# Fitting a minibinder to a Thiomicrorhabdus protein

The target is a sporulation related domain-containing protein from Thiomicrorhabdus: MNLFSHKHLKTTLALCVLSYLPNLAQAFSEPCQLVAQMVGSKTYQVMPLRLASMASPAQINRDWQLQPVENHGAWYIYQTPTPWMTKEQCAPLTKNVGANVIEFVPVLMNKTSGHHAVISGNFIIKVYQYRDLAKVIKQYNFLQLSPLPNPQSVIVDVKPQSSYDRLIETLDKDRDVDLALPILIEP

The starting binder has 63 residues and three helices: MTFEQYLQAIADLLTESEVKSILRQAKRTAADPESSDRNKKFAEEMIIFLEVVLKFIEEQKAK

This is the structural model for those sequences.
Amino acid sequence: MNLFSHKHLKTTLALCVLSYLPNLAQAFSEPCQLVAQMVGSKTYQVMPLRLASMASPAQINRDWQLQPVENHGAWYIYQTPTPWMTKEQCAPLTKNVGANVIEFVPVLMNKTSGHHAVISGNFIIKVYQYRDLAKVIKQYNFLQLSPLPNPQSVIVDVKPQSSYDRLIETLDKDRDVDLALPILIEP
Amino acid sequence: MTFEQYLQAIADLLTESEVKSILRQAKRTAADPESSDRNKKFAEEMIIFLEVVLKFIEEQKAK
């Protein structure tokens, strides 16, 4: 009896712990969660089923079942019927229409305005020492788009390699990098 | 951070005069038929972004 009771108790505890772990992993795995935290988590909401493209509804494949939900500037915001982005991937993706390549980029919802904010892949990078700026750009294979008046700062295209969230984590740990701010495009 | 703190961090890097100067240059680049498609796209995105930053700076001055 006692040996059986201890084995049953341990089994019950293990099952309870396992039932909670999937929920925690899912909460930490939503795409663009760190981008949203960086730009204002009380204002911006992650949108796993929303993507932006410069391609208009006439240029996309109707079989993709995309629904246009907003457009501003050159960007069209689409609702996808299923997740096209993995939960750990906050990055552009591409799909083909014949020989044409269509790029989609992640978005956030601005809860205050009710409009989508496009995650452009452009960042402001600031280093602690101006002589390290060229090194950081080379190390991460960034494309410098524009100098800034502060010689320690630059606007770059980060050229996503896996996820903007993973890039933010990496840059936060880099002792040469003071600040890495994603640029959002919104109306 | 908050969205206001995010915009403030950008405004700490760029003065109002500098934002306006970059905006003028971006508008010239976007309108110039000799600009490459890549340069026009970047300029158009910068116009949108910096107009948000400029509005924020102007709103802070009105307080």
């Amino acid at each position: 009896m006692n040996l059986f009771s201890h084995k049953h108790l341990k089994t019950t505890l293990a099952l309870c712990v396992l039932s909670y772990l999937p929920n925690l992993a899912q909460a930490f795995s939503e795409p663009c969660q760190l981008v949203a935290q960086m730009v204002g988590s009380k204002t911006y909401q992650v949108m796993p089923l929303r993507l932006a493209s410069m391609a208009s509804p006439a240029q996309i494949n109707r079989d993709w079942q995309l629904q246009p939900v907003e457009n501003h500037g050159a960007w069209y915001i689409y609702q996808t019927p299923t997740p096209w982005m993995t939960k750990e991937q906050c990055a552009p993706l591409t799909k083909n229409v014949g020989a044409n390549v269509i790029e989609f980029v992640p978005v956030l919802m601005n809860k205050t305005s009710g409009h989508h904010a496009v995650i452009s892949g452009n960042f402001i990078i600031k280093v602690y020492q101006y002589r390290d700026l060229a090194k950081v750009i080379k190390q991460y294979n960034f494309l410098q788009l524009s100098p800034l008046p502060n010689p320690q700062s630059v606007i770059v295209d980060v050229k996503p390699q896996s996820s903007y969230d993973r890039l933010i984590e990496t840059l936060d740990k880099d002792r040469d990098v003071d600040l890495a701010l994603p640029i959002l495009i919104e109306p | 951070m908050t969205f206001e703190q995010y915009l403030q961090a950008i405004a700490d890097l760029l003065t109002e005069s500098e934002v306006k100067s970059i905006l003028r240059q971006a508008k010239r680049t976007a309108a110039d038929p000799e600009s490459s498609d890549r340069n026009k796209k970047f300029a158009e995105e910068m116009i949108i972004f910096l107009e948000v930053v400029l509005k924020f700076i102007e709103e802070q001055k009105a307080k």

The site centers on target strands carrying I124, L145, I155, L181, I183 and I185, bordered by loops and a short helical stretch. The binder meets it mainly with helices 1 and 3. All structures and binding changes here are computed by a model rather than measured. Each mutant is made from, and compared with, the best design so far, called the incumbent.

## Helix 3 and the target's strands

E45Y renders the binder less potent in its predicted binding. The original glutamate, on helix 3, only grazes the target's M54, W75, S120, N122 and I185. With tyrosine there is no reliable bound structure, perhaps because the ring needs more room than these residues leave.

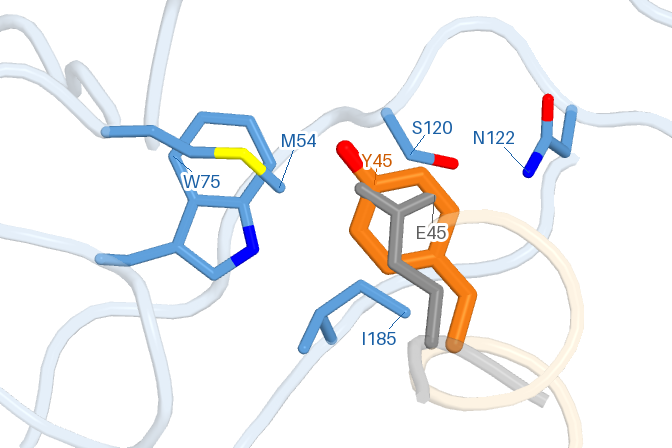
E45Y beside target M54, W75 and I185, with the old side chain gray, the new one orange and target residues blue. Here and below, any dashes link polar atoms that lie close in one sampled model; the description keeps to bonds found in a majority of the models.

After F49L, the binder is expected to hold the target far more loosely than the incumbent does. F49, a turn further along helix 3, rests against the target's I124 and I183. Leucine is also hydrophobic, but the model cannot place this mutant with confidence, suggesting that greasiness alone is insufficient.

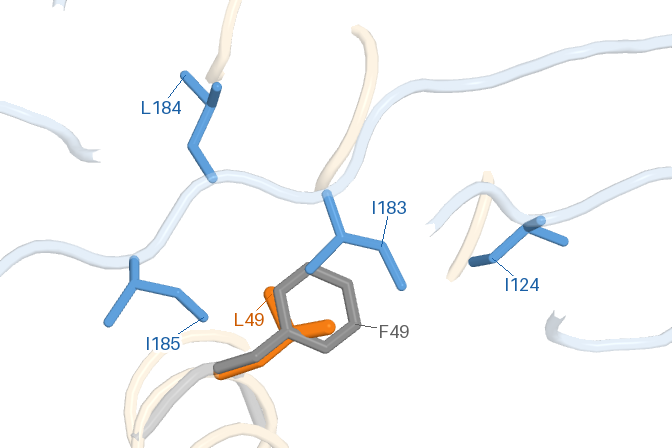
F49L, overlaid on the incumbent's pose, near target I124 and I183.

Following F49V, the binder is predicted to bind far less tightly. No dependable complex emerges. Valine is shorter still and less comfortable in a helix, and it probably cannot cover the two target isoleucines.

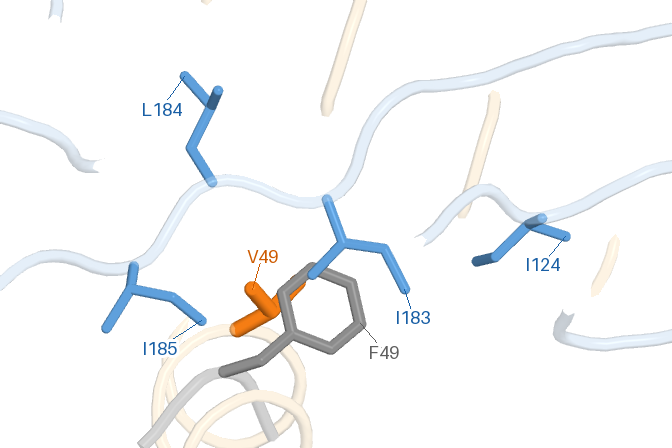
F49V with target I124, I183, L184 and I185.

The binder with F49Y falls far short of the incumbent in modelled binding. The ring survives, yet the pose is again uncertain. A likely reason is that the added hydroxyl is costly to bury on a snug, nonpolar patch.

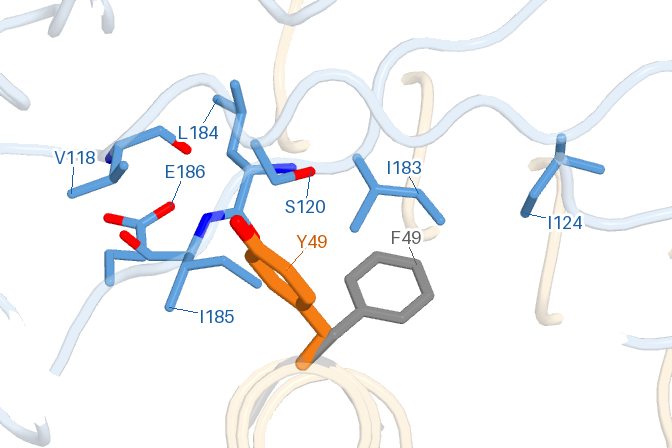
F49Y, superimposed on the incumbent's pose, among target S120, I124, I183 and I185.

Together, E45D and M46G make the binder far less potent in the prediction. They shorten the lightly engaged acid and remove a methionine that lies against target I155, leaving no trustworthy pose. Glycine may also loosen helix 3, but the two effects cannot be separated.

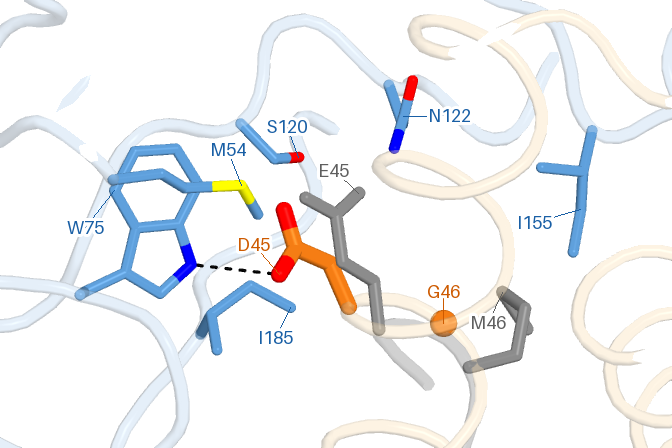
E45D and M46G with target W75, I155 and I185.

After F42R, the binder's computed grip is looser than the incumbent's. F42, on helix 3, covers the target's L145, S146 and I155, whereas the arginine mutant has no settled placement. A charge plausibly suits this largely hydrophobic surface less well than a ring.

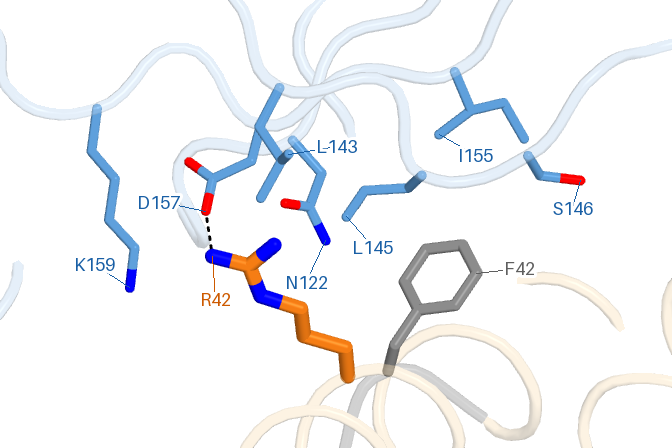
F42R near target L145, S146 and I155.

## Helices 1 and 3 side by side

With I10W and F42Q, the binder is expected to bind far less tightly. I10, on helix 1, normally touches target I124. Tryptophan may crowd that spot, while glutamine gives up F42's nonpolar face. Either could explain why no convincing complex forms.

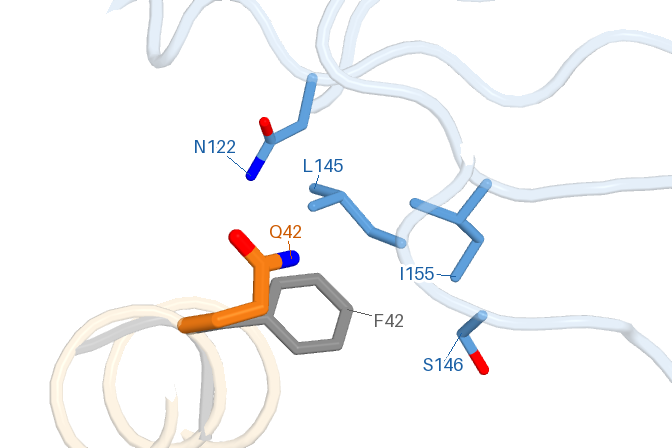
F42Q, laid onto the incumbent's pose, beside target L145, S146 and I155.

The I10R mutant underperforms the incumbent by a wide predicted margin. Its docking is unresolved, but replacing the isoleucine against target I124 would presumably push a charge into hydrophobic surroundings.

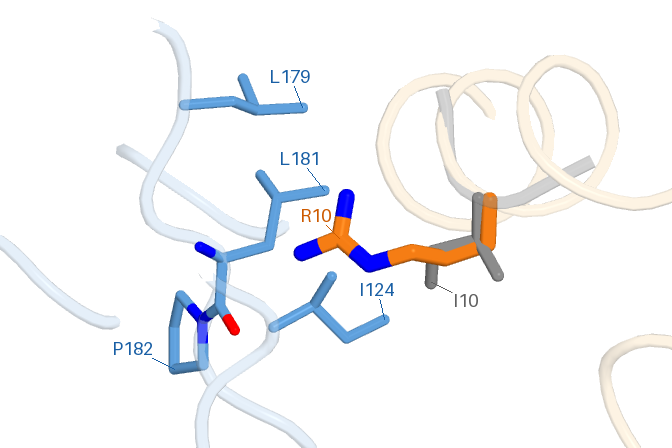
I10R, overlaid on the incumbent's pose, with target I124, L179 and L181.

I48D leaves the binder about as potent as before in the model. I48, on helix 3, leans on target I185, while aspartate only brushes I185 and E186. Elsewhere, binder I10 picks up target L181. The isoleucine appears dispensable, but a tie leaves the incumbent in place.

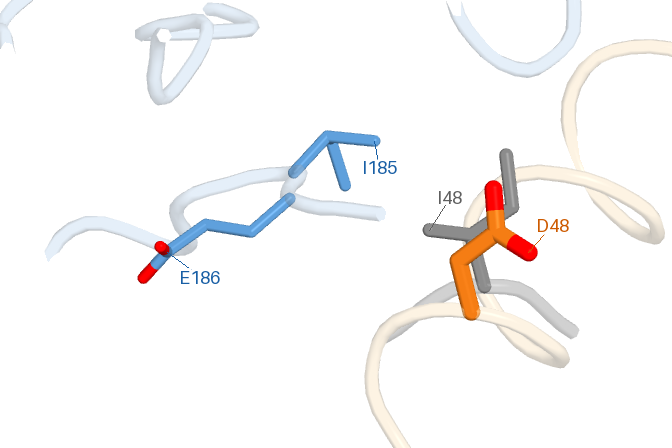
I48D next to target I185 and E186.

After L13Y, the binder is predicted to hold on far more loosely. L13, on helix 1, nestles against the target's K126 and L179. The tyrosine mutant cannot be positioned reliably, possibly because its longer, rigid side chain does not fit there.

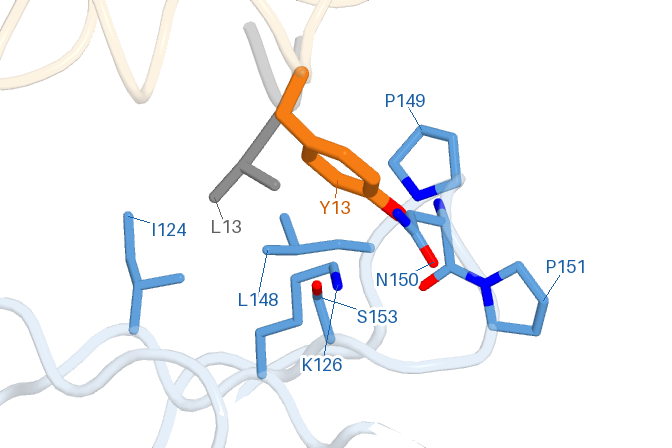
L13Y, set onto the incumbent's pose, near target I124, K126 and P149.

Following E45M and F49T, computed binding is far weaker. No clear pose replaces E45's glancing contacts or F49's packing on target I124 and I183. Given the other position 49 mutants, losing the ring could be explanation enough, so methionine's own effect remains unknown.

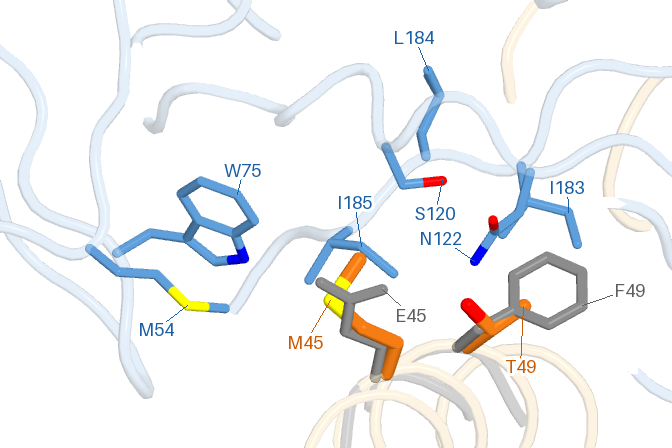
E45M and F49T, overlaid on the incumbent's pose, with target W75, I183 and I185.

The binder with E45S is predicted to outbind the incumbent by a large margin. Where glutamate skimmed the surface, serine hydrogen-bonds to target W75 and sits against I185. A small, neutral side chain seems to fit where glutamate and tyrosine struggle.

Elsewhere, binder Y6 gains a hydrogen bond to the backbone of target L184, and binder I48 reaches target E186, while binder M1 loses its backbone bond to target G40. The E45S mutant becomes the incumbent.

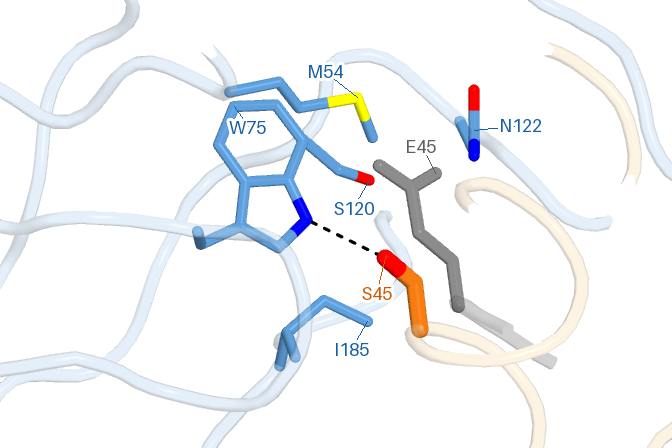
E45S among target M54, W75, S120, N122 and I185.

## The flanks of helix 3

I48P renders the binder neither more nor less potent, by the model's estimate. In the incumbent, I48 contacts the target's H72, I185, E186 and P187, whereas proline just skims the last two. Binder M46 gains target I183, but three binder residues lose hydrogen bonds: M1 to target S41, Y6 to target L184 and S45 to target W75.

The contacts do not readily explain a tie, especially with a residue that tends to disrupt helices. It does hint that serine's advantage at position 45 goes beyond its hydrogen bond. I48 stays.

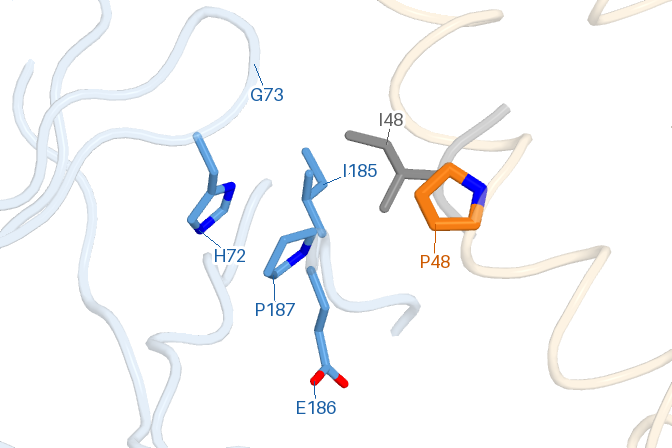
I48P with target H72, I185, E186 and P187.

After L50F, the binder is expected to hold the target more tightly than the incumbent does. Leucine at this helix 3 position makes no lasting contact, but phenylalanine reaches target I155, probably burying more nonpolar surface. Binder I10 also gains target L181, and binder M46 gains target I183. L50F is carried forward with E45S.

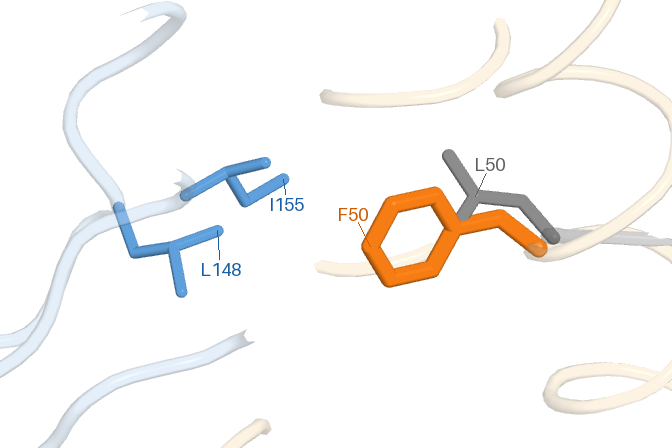
L50F beside target L148 and I155.

## Helix 2 and the edges of the site

Following I22W and F50L, the binder is predicted to bind far less tightly. I22, on helix 2, lightly touches the target's L148 and P149. Tryptophan lies against target S146, L148 and I155 and hydrogen-bonds to S146, while the restored L50 lets go of I155. Binder L14 shifts from target P149 to L148, binder I10 loses target L181, and binder F42 loses target S146.

Undoing L50F probably accounts for some of the drop, and the bulky tryptophan may displace its neighbors. Its new contacts do not rescue the pair, and neither mutation is kept.

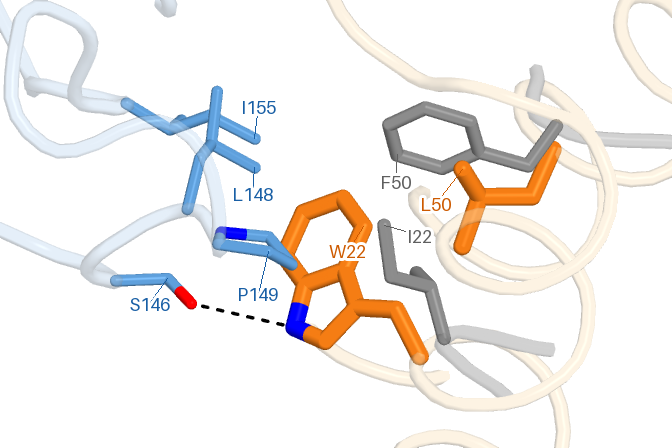
I22W and F50L with target S146, L148, P149 and I155.

The binder with F3R and A26Y outbinds the incumbent in the prediction. F3, early in helix 1, rests on target Y44. Arginine keeps that contact and adds packing on target T43, a hydrogen bond to Y44 and a salt bridge with E186, a plausible match for this polar edge.

On helix 2, A26 has no stable partner, whereas tyrosine hydrogen-bonds to target S146. Binder I10 and F42 lose their contacts with target L181 and S146, respectively. Both mutations are carried forward, though this mutant alone cannot divide the credit.

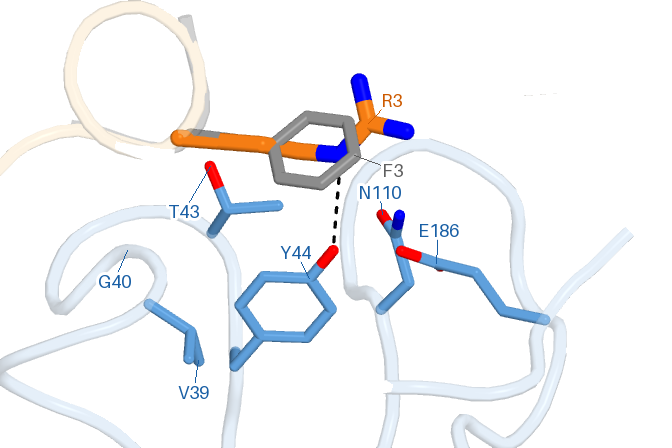
F3R near target T43, Y44 and E186.

Y26V leaves the binder's predicted potency about the same. Valine gives up the hydrogen bond to target S146 and finds no consistent contact of its own. That bond therefore seems to matter little, which points to R3 as the likelier source of the previous gain, although F3R is never tested alone. The incumbent keeps Y26.

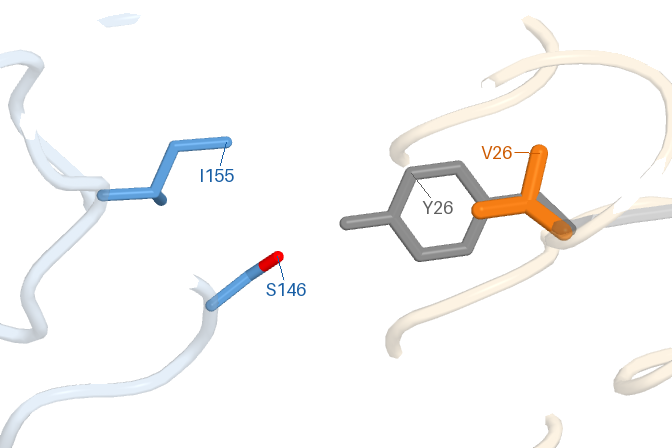
Y26V beside target S146 and I155.

## The whole interface

The best design overall carries F3R, A26Y, E45S and L50F. Its interface is modelled with confidence, and its predicted binding is far better than that of the starting design.

Its sequence is: MTREQYLQAIADLLTESEVKSILRQYKRTAADPESSDRNKKFAESMIIFFEVVLKFIEEQKAK

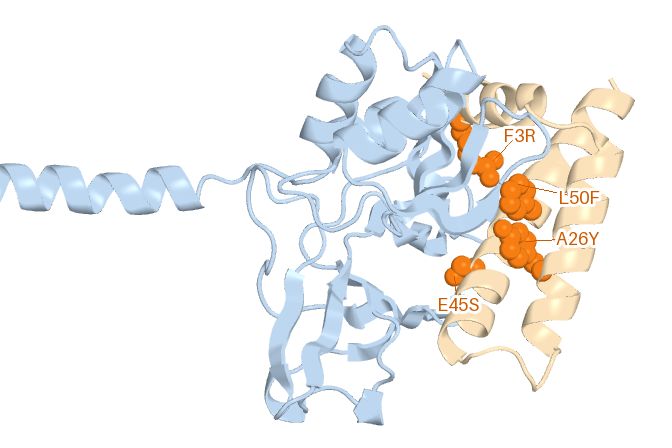
The final complex, with the target pale blue, the binder pale orange and the side chains changed by F3R, A26Y, E45S and L50F as orange spheres.

The predictions favor a closely fitted hydrophobic face over the target's strands. Binder position 49 wants phenylalanine against target I124 and I183, with leucine, valine and tyrosine all poor substitutes. Around it, they favor keeping the binder's I10, L13 and F42, and placing phenylalanine at position 50 to reach target I155. Arginine at 10 or 42 and tyrosine at 13 are changes to avoid.

Polar side chains are favored where the target offers partners. Binder position 45 does best with a small, neutral serine beside target W75, rather than glutamate or tyrosine, and arginine at position 3 probably helps near target Y44 and E186. Positions 26 and 48 tolerate the substitutions tried, so the predictions leave more freedom there than in the hydrophobic center.